Editing a minibinder against a Calidithermus protein

The target is a putative restriction endonuclease from Calidithermus, or possibly one domain of it.

Target sequence: MAEFEKMHRAGAFPQELHLELLEGEVFETPPMGDDHVDKLAVLNEELVLKLREKARILCQVPLRTAEETSLPEPDFAVIDRNSYPGGVPHAEQVRLVVEISDTTLAYDRGRKLRVYARNKVPEVWILDVKGKQLEVYRDPQGEDYRSKQTYDEGDEVAPAAFPETPLRWW

Starting binder sequence: SDRRLARITKMQFKNTSIRVLKMLIDNLQREIAALEEQLKTAGGDRARRLRDHIRFFKVILSAIQETRAKKVAAAQ

Predicted complex (target, then binder):
């Protein structure tokens, strides 16, 4: 983790490459396609407009992990406004992670989800762009989430931390 | 000593493609060359910081080069 952050800060990574550190290993993630960008725009607007009084919405910001072997970079991280000190946050501070998965669904459902569960992120949303479904993972236990619910377009979903605030994700 | 330091690094690149490893190598080599050029006219604390920076990049470069060589050999 520390070595990866130092390389990034020092300019060791070509600007064209988007790299993630997960469980001690470096992965390339693909550039965002048009459909990913469209969903990012919808969710950014919805999250900020509906939650800004209660939370800080971080877009494509890495999260530090307690085991110091991972630095995942979700599309969104939602942190209680009073709990966010600024800078690169710790995954344990996050109430909701949102991942938009166009070509990365197996990666997001697998290694990334495991890292989030291990770090006790209470809720993870994986938007399956091609399948037009939202997967909502709750109740982290070790490396898994014990609850998974799937929603179709047209079904607003409220984060567990903000149960009065249903969000549109399409 | 660089080889000993490269074996101490905690980062692994074994799931990084041969193409990406080459891009990292090429970029690190360019950055090291630029830092070495700056070192020619640096003194004092600046020279020491440049040498430390170069050493850090060389350790990482060696690890990436080793990983790429193994992947290329395995792909033959």
């Amino acid at each position: 983790m520390a070595e990866f952050e130092k390389m990034h800060r020092a300019g060791a990574f070509p600007q064209e490459l988007h790299l993630e550190l997960l469980e001690g290993e470096v992965f390339e993630t693909p550039p965002m396609g048009d459909d990913h960008v469209d969903k990012l725009a919808v969710l950014n607007e919805e999250l900020v407009l509906k939650l800004r009084e209660k939370a800080r919405i971080l877009c494509q910001v890495p999260l530090r992990t307690a085991e110091e072997t991972s630095l995942p970079e979700p599309d969104f991280a939602v942190i209680d406004r009073n709990s966010y000190p600024g800078g690169v946050p710790h995954a344990e501070q996050v109430r909701l992670v949102v991942e938009i998965s166009d070509t990365t669904l197996a990666y997001d459902r697998g290694r990334k989800l495991r890292v989030y569960a291990r770090n006790k992120v209470p809720e993870v949303w994986i938007l399956d762009v091609k399948g037009k479904q939202l997967e909502v993972y709750r109740d982290p236990q070790g490396e898994d989430y014990r609850s998974k619910q799937t929603y179709d377009e047209g079904d607003e979903v409220a984060p567990a931390a903000f149960p009065e605030t249903p969000l549109r994700w399409w | 000593s660089d080889r000993r330091l490269a074996r101490i690094t905690k980062m692994q690149f074994k799931n990084t493609s041969i193409r990406v490893l080459k891009m990292l190598i090429d970029n690190l080599q360019r950055e090291i060359a630029a830092l070495e050029e700056q070192l020619k006219t640096a003194g004092g604390d600046r020279a020491r910081r440049l040498r430390d920076h170069i050493r850090f990049f060389k350790v990482i470069l060696s690890a990436i080069q080793e990983t790429r060589a193994k992947k290329v050999a395995a792909a033959q």

All structures and effects on binding here are computed, and none has been tested experimentally.

Round 1. Is tryptophan in place of the binder's Asn27 worth having? This helix 2 asparagine hydrogen-bonds to the backbone of target Gly11 and Ala12 and rests against target Pro14.

Prediction: Probably not; binding is expected to fall sharply. The model finds no reliable bound arrangement, perhaps because the double ring cannot fit against this target loop. Asn27 stays.

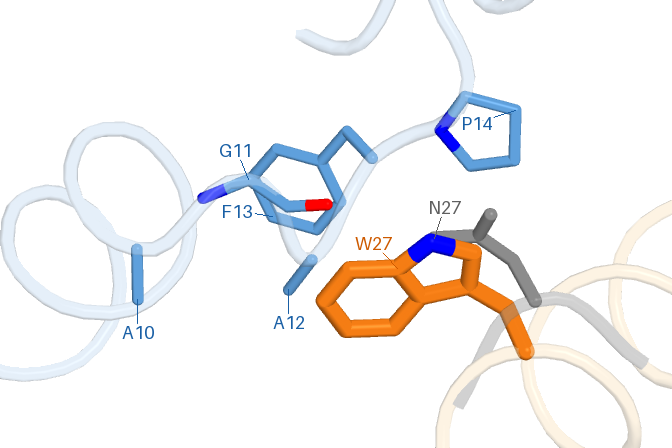
Tryptophan in place of Asn27 near target Gly11, Ala12 and Pro14, with the old side chain gray, the new one orange and target residues blue. Throughout, dashed lines are the polar contacts of just the one model drawn; some don't hold up in repeat predictions, and the text doesn't count them.

Round 2. Does the binder hold on as well with isoleucine in place of Thr9 and tyrosine in place of Phe57? Thr9, in helix 1, hydrogen-bonds to target Glu3. Phe57, in helix 3, lies against target Ala10 and Ala12.

Prediction: Yes, and much better. Ile9 meets target Met7, while Tyr57 keeps both alanine contacts and hydrogen-bonds to the Ala10 backbone. Helix 1 contacts also shift: binder Arg4, Leu5 and Ile8 reach target Glu3, and binder Met11 loses its packing. Either edit could be responsible, and both enter the parent sequence, the best design so far.

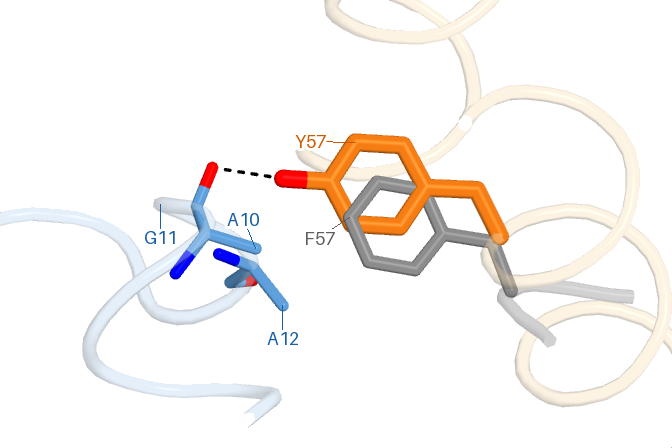
Tyrosine in place of Phe57, beside target Ala10, Gly11 and Ala12.

Round 3. Where does tyrosine in place of Asn27 land relative to the parent sequence? The asparagine still bonds to the backbone of target Gly11 and Ala12.

Prediction: Above it. Tyr27 keeps a bond to target Gly11 and lies across Ala12, Phe13 and Pro14. A single ring with a hydroxyl may cover this loop while fitting where tryptophan apparently cannot. The edit is kept.

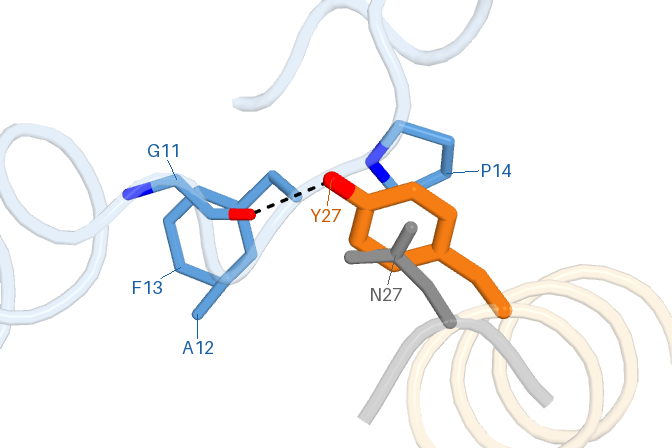
Tyrosine in place of Asn27, along target Gly11 through Pro14.

Round 4. Say we put tyrosine in place of Phe56, which reaches from helix 3 to target Lys6, Met7 and Ala10. Gain, loss or no real change in binding?

Prediction: Loss. Tyr56 hydrogen-bonds to the backbone of target Met7 but leaves Lys6. The new bond may not repay the cost of bringing a hydroxyl into nonpolar packing. Phe56 stays.

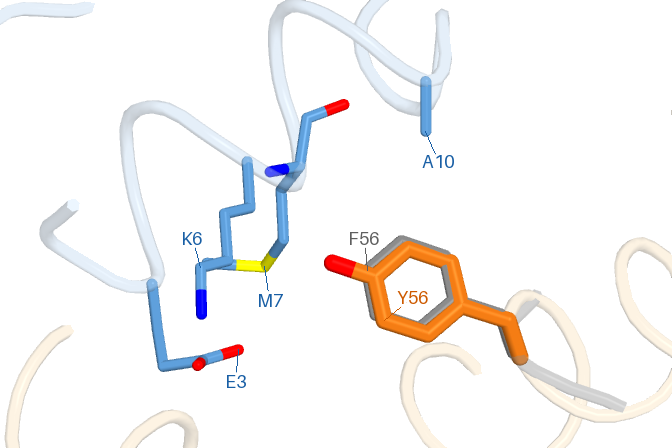
Tyrosine in place of Phe56, near target Lys6, Met7 and Ala10.

Round 5. Up, down or flat: how does glutamate in place of Phe56 affect binding? The existing ring covers the target helix at Lys6, Met7 and Ala10.

Prediction: Far down. No dependable complex emerges. Although target Lys6 offers an opposite charge, glutamate probably cannot replace the ring's nonpolar surface. The edit is dropped.

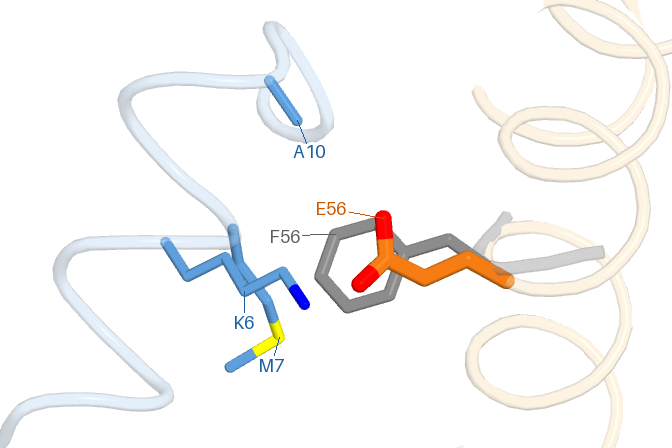
Glutamate in place of Phe56, overlaid on the earlier design's pose beside target Lys6, Met7 and Ala10.

Round 6. Is it worth putting leucine in place of Lys14 and phenylalanine in place of His53? Lys14, in a binder loop, grazes target Glu25. His53, in helix 3, hydrogen-bonds to the backbone of target Ala10.

Prediction: Probably not; weaker binding is expected. Neither new residue stays in touch with the target. Losing the histidine's bond may matter, but the two effects cannot be separated. Neither edit is kept.

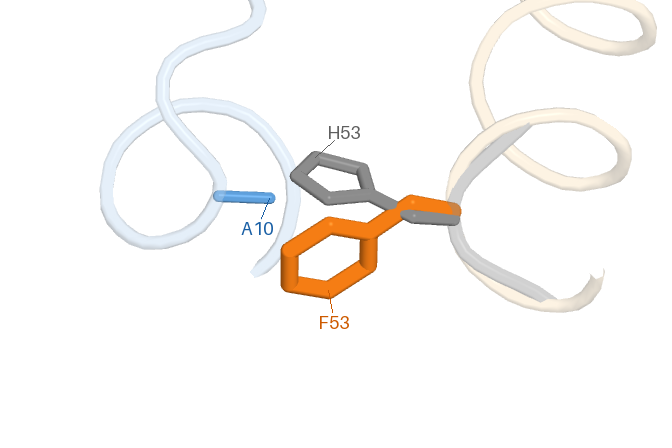
Phenylalanine in place of His53, near target Ala10.

Round 7. Does the binder hold on as well with phenylalanine in place of Tyr57? The tyrosine now bonds to the backbone of target Ala10 and Gly11 and packs against both, plus Ala12.

Prediction: Yes, and even better. Phe57 retains all the packing without the hydrogen bonds, suggesting that the hydroxyl costs more to bury than it returns. This reversal is kept, and it points to Ile9 as the likelier source of the round 2 gain.

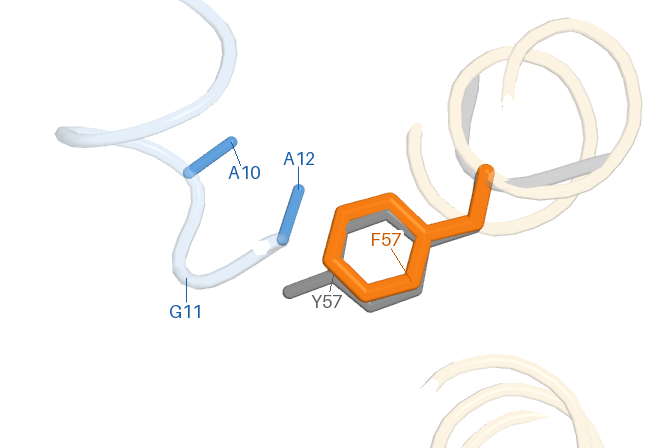
Phenylalanine in place of Tyr57, against target Ala10, Gly11 and Ala12.

Round 8. Where does phenylalanine in place of Leu28 land relative to the parent sequence? This helix 2 leucine touches target Ala12.

Prediction: Far below it. Phe28 meets target Met7 instead, while binder Phe56 loses target Ala10 and binder Phe57 loses target Ala12. The larger side chain seems to disturb its neighbors. Leu28 stays.

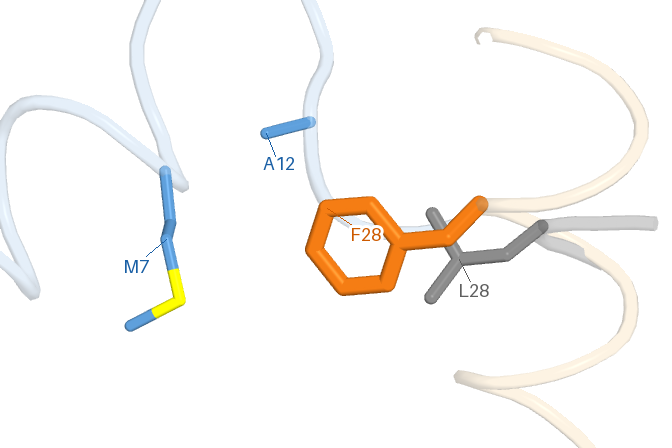
Phenylalanine in place of Leu28, near target Met7 and Ala12.

Round 9. Say we combine asparagine in place of Tyr27 with glycine in place of Arg49. Tyr27 spans target Gly11 through Pro14, while Arg49, in helix 3, has no lasting target contact. Gain, loss or no real change?

Prediction: No real change. Asn27 recovers its two backbone bonds, and Gly49 makes no steady contact. The contacts do not explain why tyrosine's earlier advantage disappears; the glycine or the intervening edit at position 57 might contribute. The parent sequence stands.

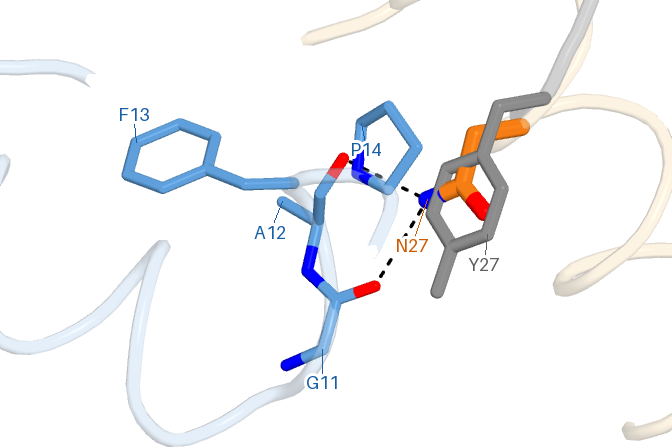
Asparagine in place of Tyr27, along target Gly11 through Pro14.

Round 10. Up, down or flat: how does asparagine in place of Met11 affect binding? This helix 1 methionine now only brushes target Gly24.

Prediction: Flat. Asn11 is similarly marginal, skimming target Gly24 and Glu25, so the position probably contributes little. Met11 stays.

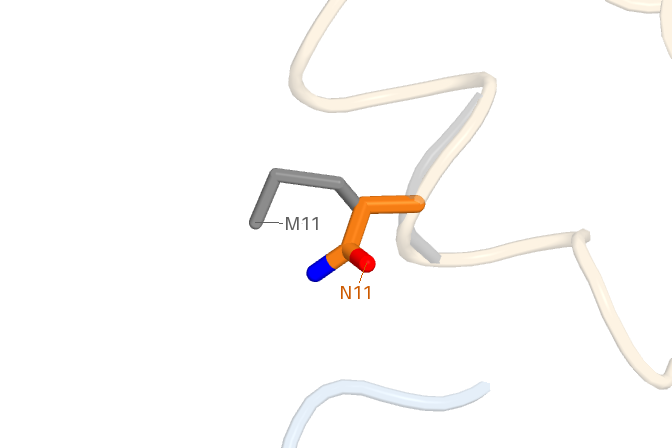
Asparagine in place of Met11, with no target residue close enough to be drawn.

Round 11. Is tyrosine in place of the binder's Phe13 worthwhile? This helix 1 ring sits against the target's own Phe13 and Val26.

Prediction: Probably not; a large drop in binding is expected. Tyr13 keeps only the target Val26 contact, and binder Ile9 loses target Met7. The hydroxyl is probably unwelcome in these oily surroundings. The edit is dropped.

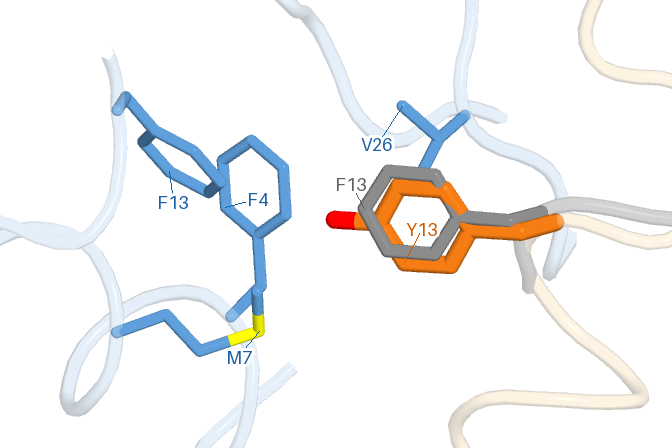
Tyrosine in place of binder Phe13, near target Met7, Phe13 and Val26.

Round 12. With tryptophan in place of binder Phe13, again the ring against target Phe13 and Val26, does the binder hold on as well?

Prediction: Yes, about as well. Trp13 keeps both contacts and adds target Met7 and Leu19, though binder Leu24 loses target Leu17. Size alone therefore seems an unlikely explanation for tyrosine's result. With no clear gain, phenylalanine stays.

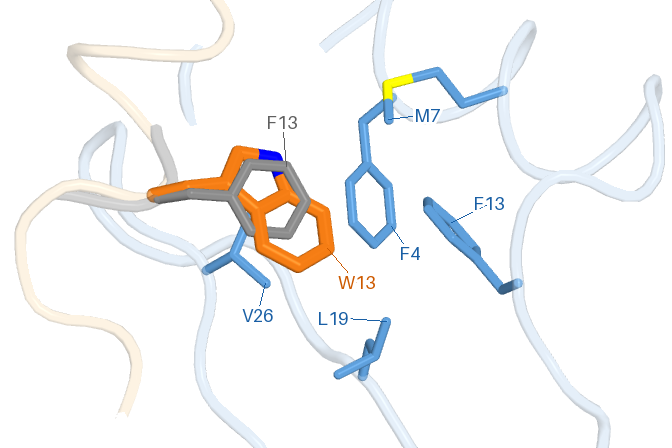
Tryptophan in place of binder Phe13, among target Met7, Phe13, Leu19 and Val26.

Round 13. Where does tyrosine in place of Leu24 land relative to the parent sequence? From helix 2, the leucine contacts target Phe13 and Leu17.

Prediction: Far below it. Tyr24 leaves target Leu17, lies against Ala12, Phe13 and Pro14, and bonds to the Ala12 backbone. Binder Phe13 and Leu28 each lose a contact, suggesting that the ring crowds them. Leu24 stays.

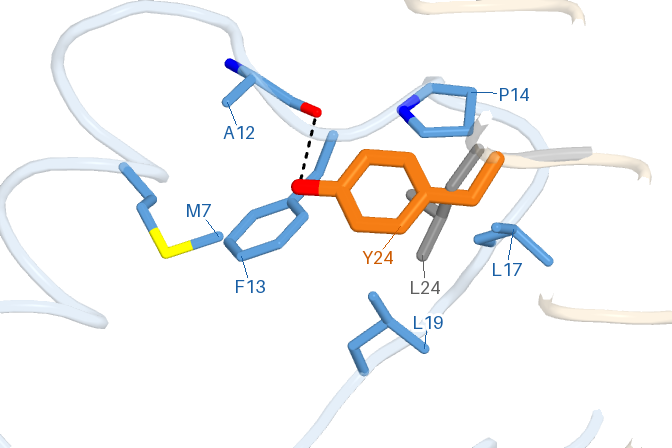
Tyrosine in place of Leu24, near target Ala12, Phe13, Pro14 and Leu17.

Round 14. Say we put leucine in place of binder Phe13 and isoleucine in place of Val20. The ring touches target Phe13 and Val26, and the helix 2 valine touches target Leu17 and Glu28. Gain, loss or no real change?

Prediction: Loss. Leu13 retains only target Val26, and Ile20 only target Glu28. Binder Thr16 also loses its bond to the target Val26 backbone. Poorer nonpolar packing is a plausible cause, though neither edit can be blamed alone. Both are dropped.

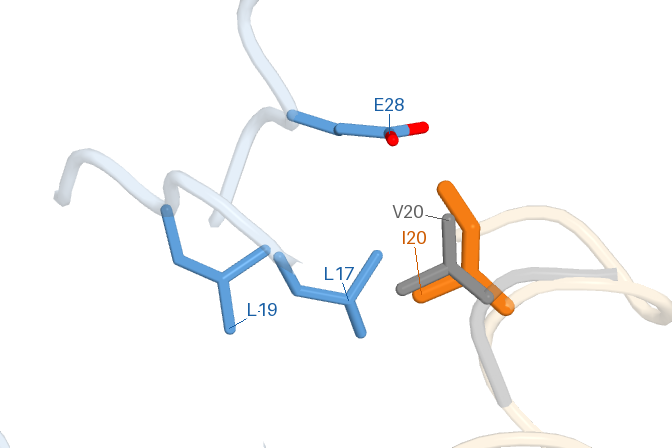
Isoleucine in place of Val20, near target Leu17, Leu19 and Glu28.

Round 15. Up, down or flat: how does asparagine in place of Phe56, the ring over target Lys6, Met7 and Ala10, affect binding?

Prediction: Far down. Asn56 makes no sustained target contact. Together with tyrosine and glutamate, this suggests that the site needs a large, wholly nonpolar side chain. Phe56 stays.

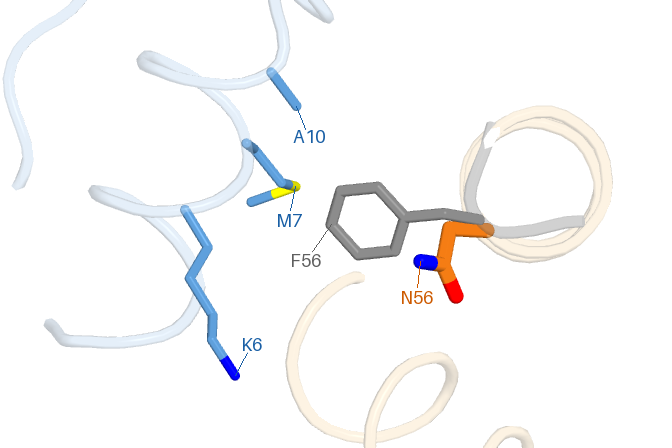
Asparagine in place of Phe56, near target Lys6, Met7 and Ala10.

The best design comes from round 7 and is predicted to bind far better than the start. It carries isoleucine in place of Thr9 and tyrosine in place of Asn27.

Final binder sequence: SDRRLARIIKMQFKNTSIRVLKMLIDYLQREIAALEEQLKTAGGDRARRLRDHIRFFKVILSAIQETRAKKVAAAQ

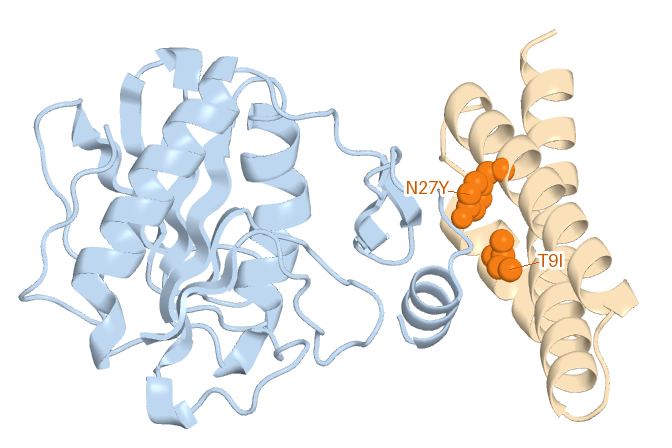
The whole final complex, with the target pale blue, the binder pale orange and side chains that differ from the start as orange spheres.

Against this target, the predictions favor nonpolar packing with a close fit. Binder positions 56 and 57 prefer phenylalanine over the target's Lys6 to Ala12 stretch, and Ile9 probably helps at target Met7. Binder position 13 suits phenylalanine or tryptophan against target Phe13 and Val26, while leucine suits positions 24 and 28. Binder position 27 favors tyrosine along the target's Gly11 to Pro14 loop, though asparagine may serve.

The favored design also retains polar links, none tested in isolation: binder Gln12 and Thr16 to the backbone of target Val26, binder Asn15 to target Glu25, binder Arg19 to target Glu28, and binder His53 to the backbone of target Ala10. The predictions argue against tyrosine at binder positions 13, 56 and 57, glutamate or asparagine at 56, the aromatic rings tried at 24 and 28, and tryptophan at 27. An extra hydrogen bond alone does not make a design's predicted binding better.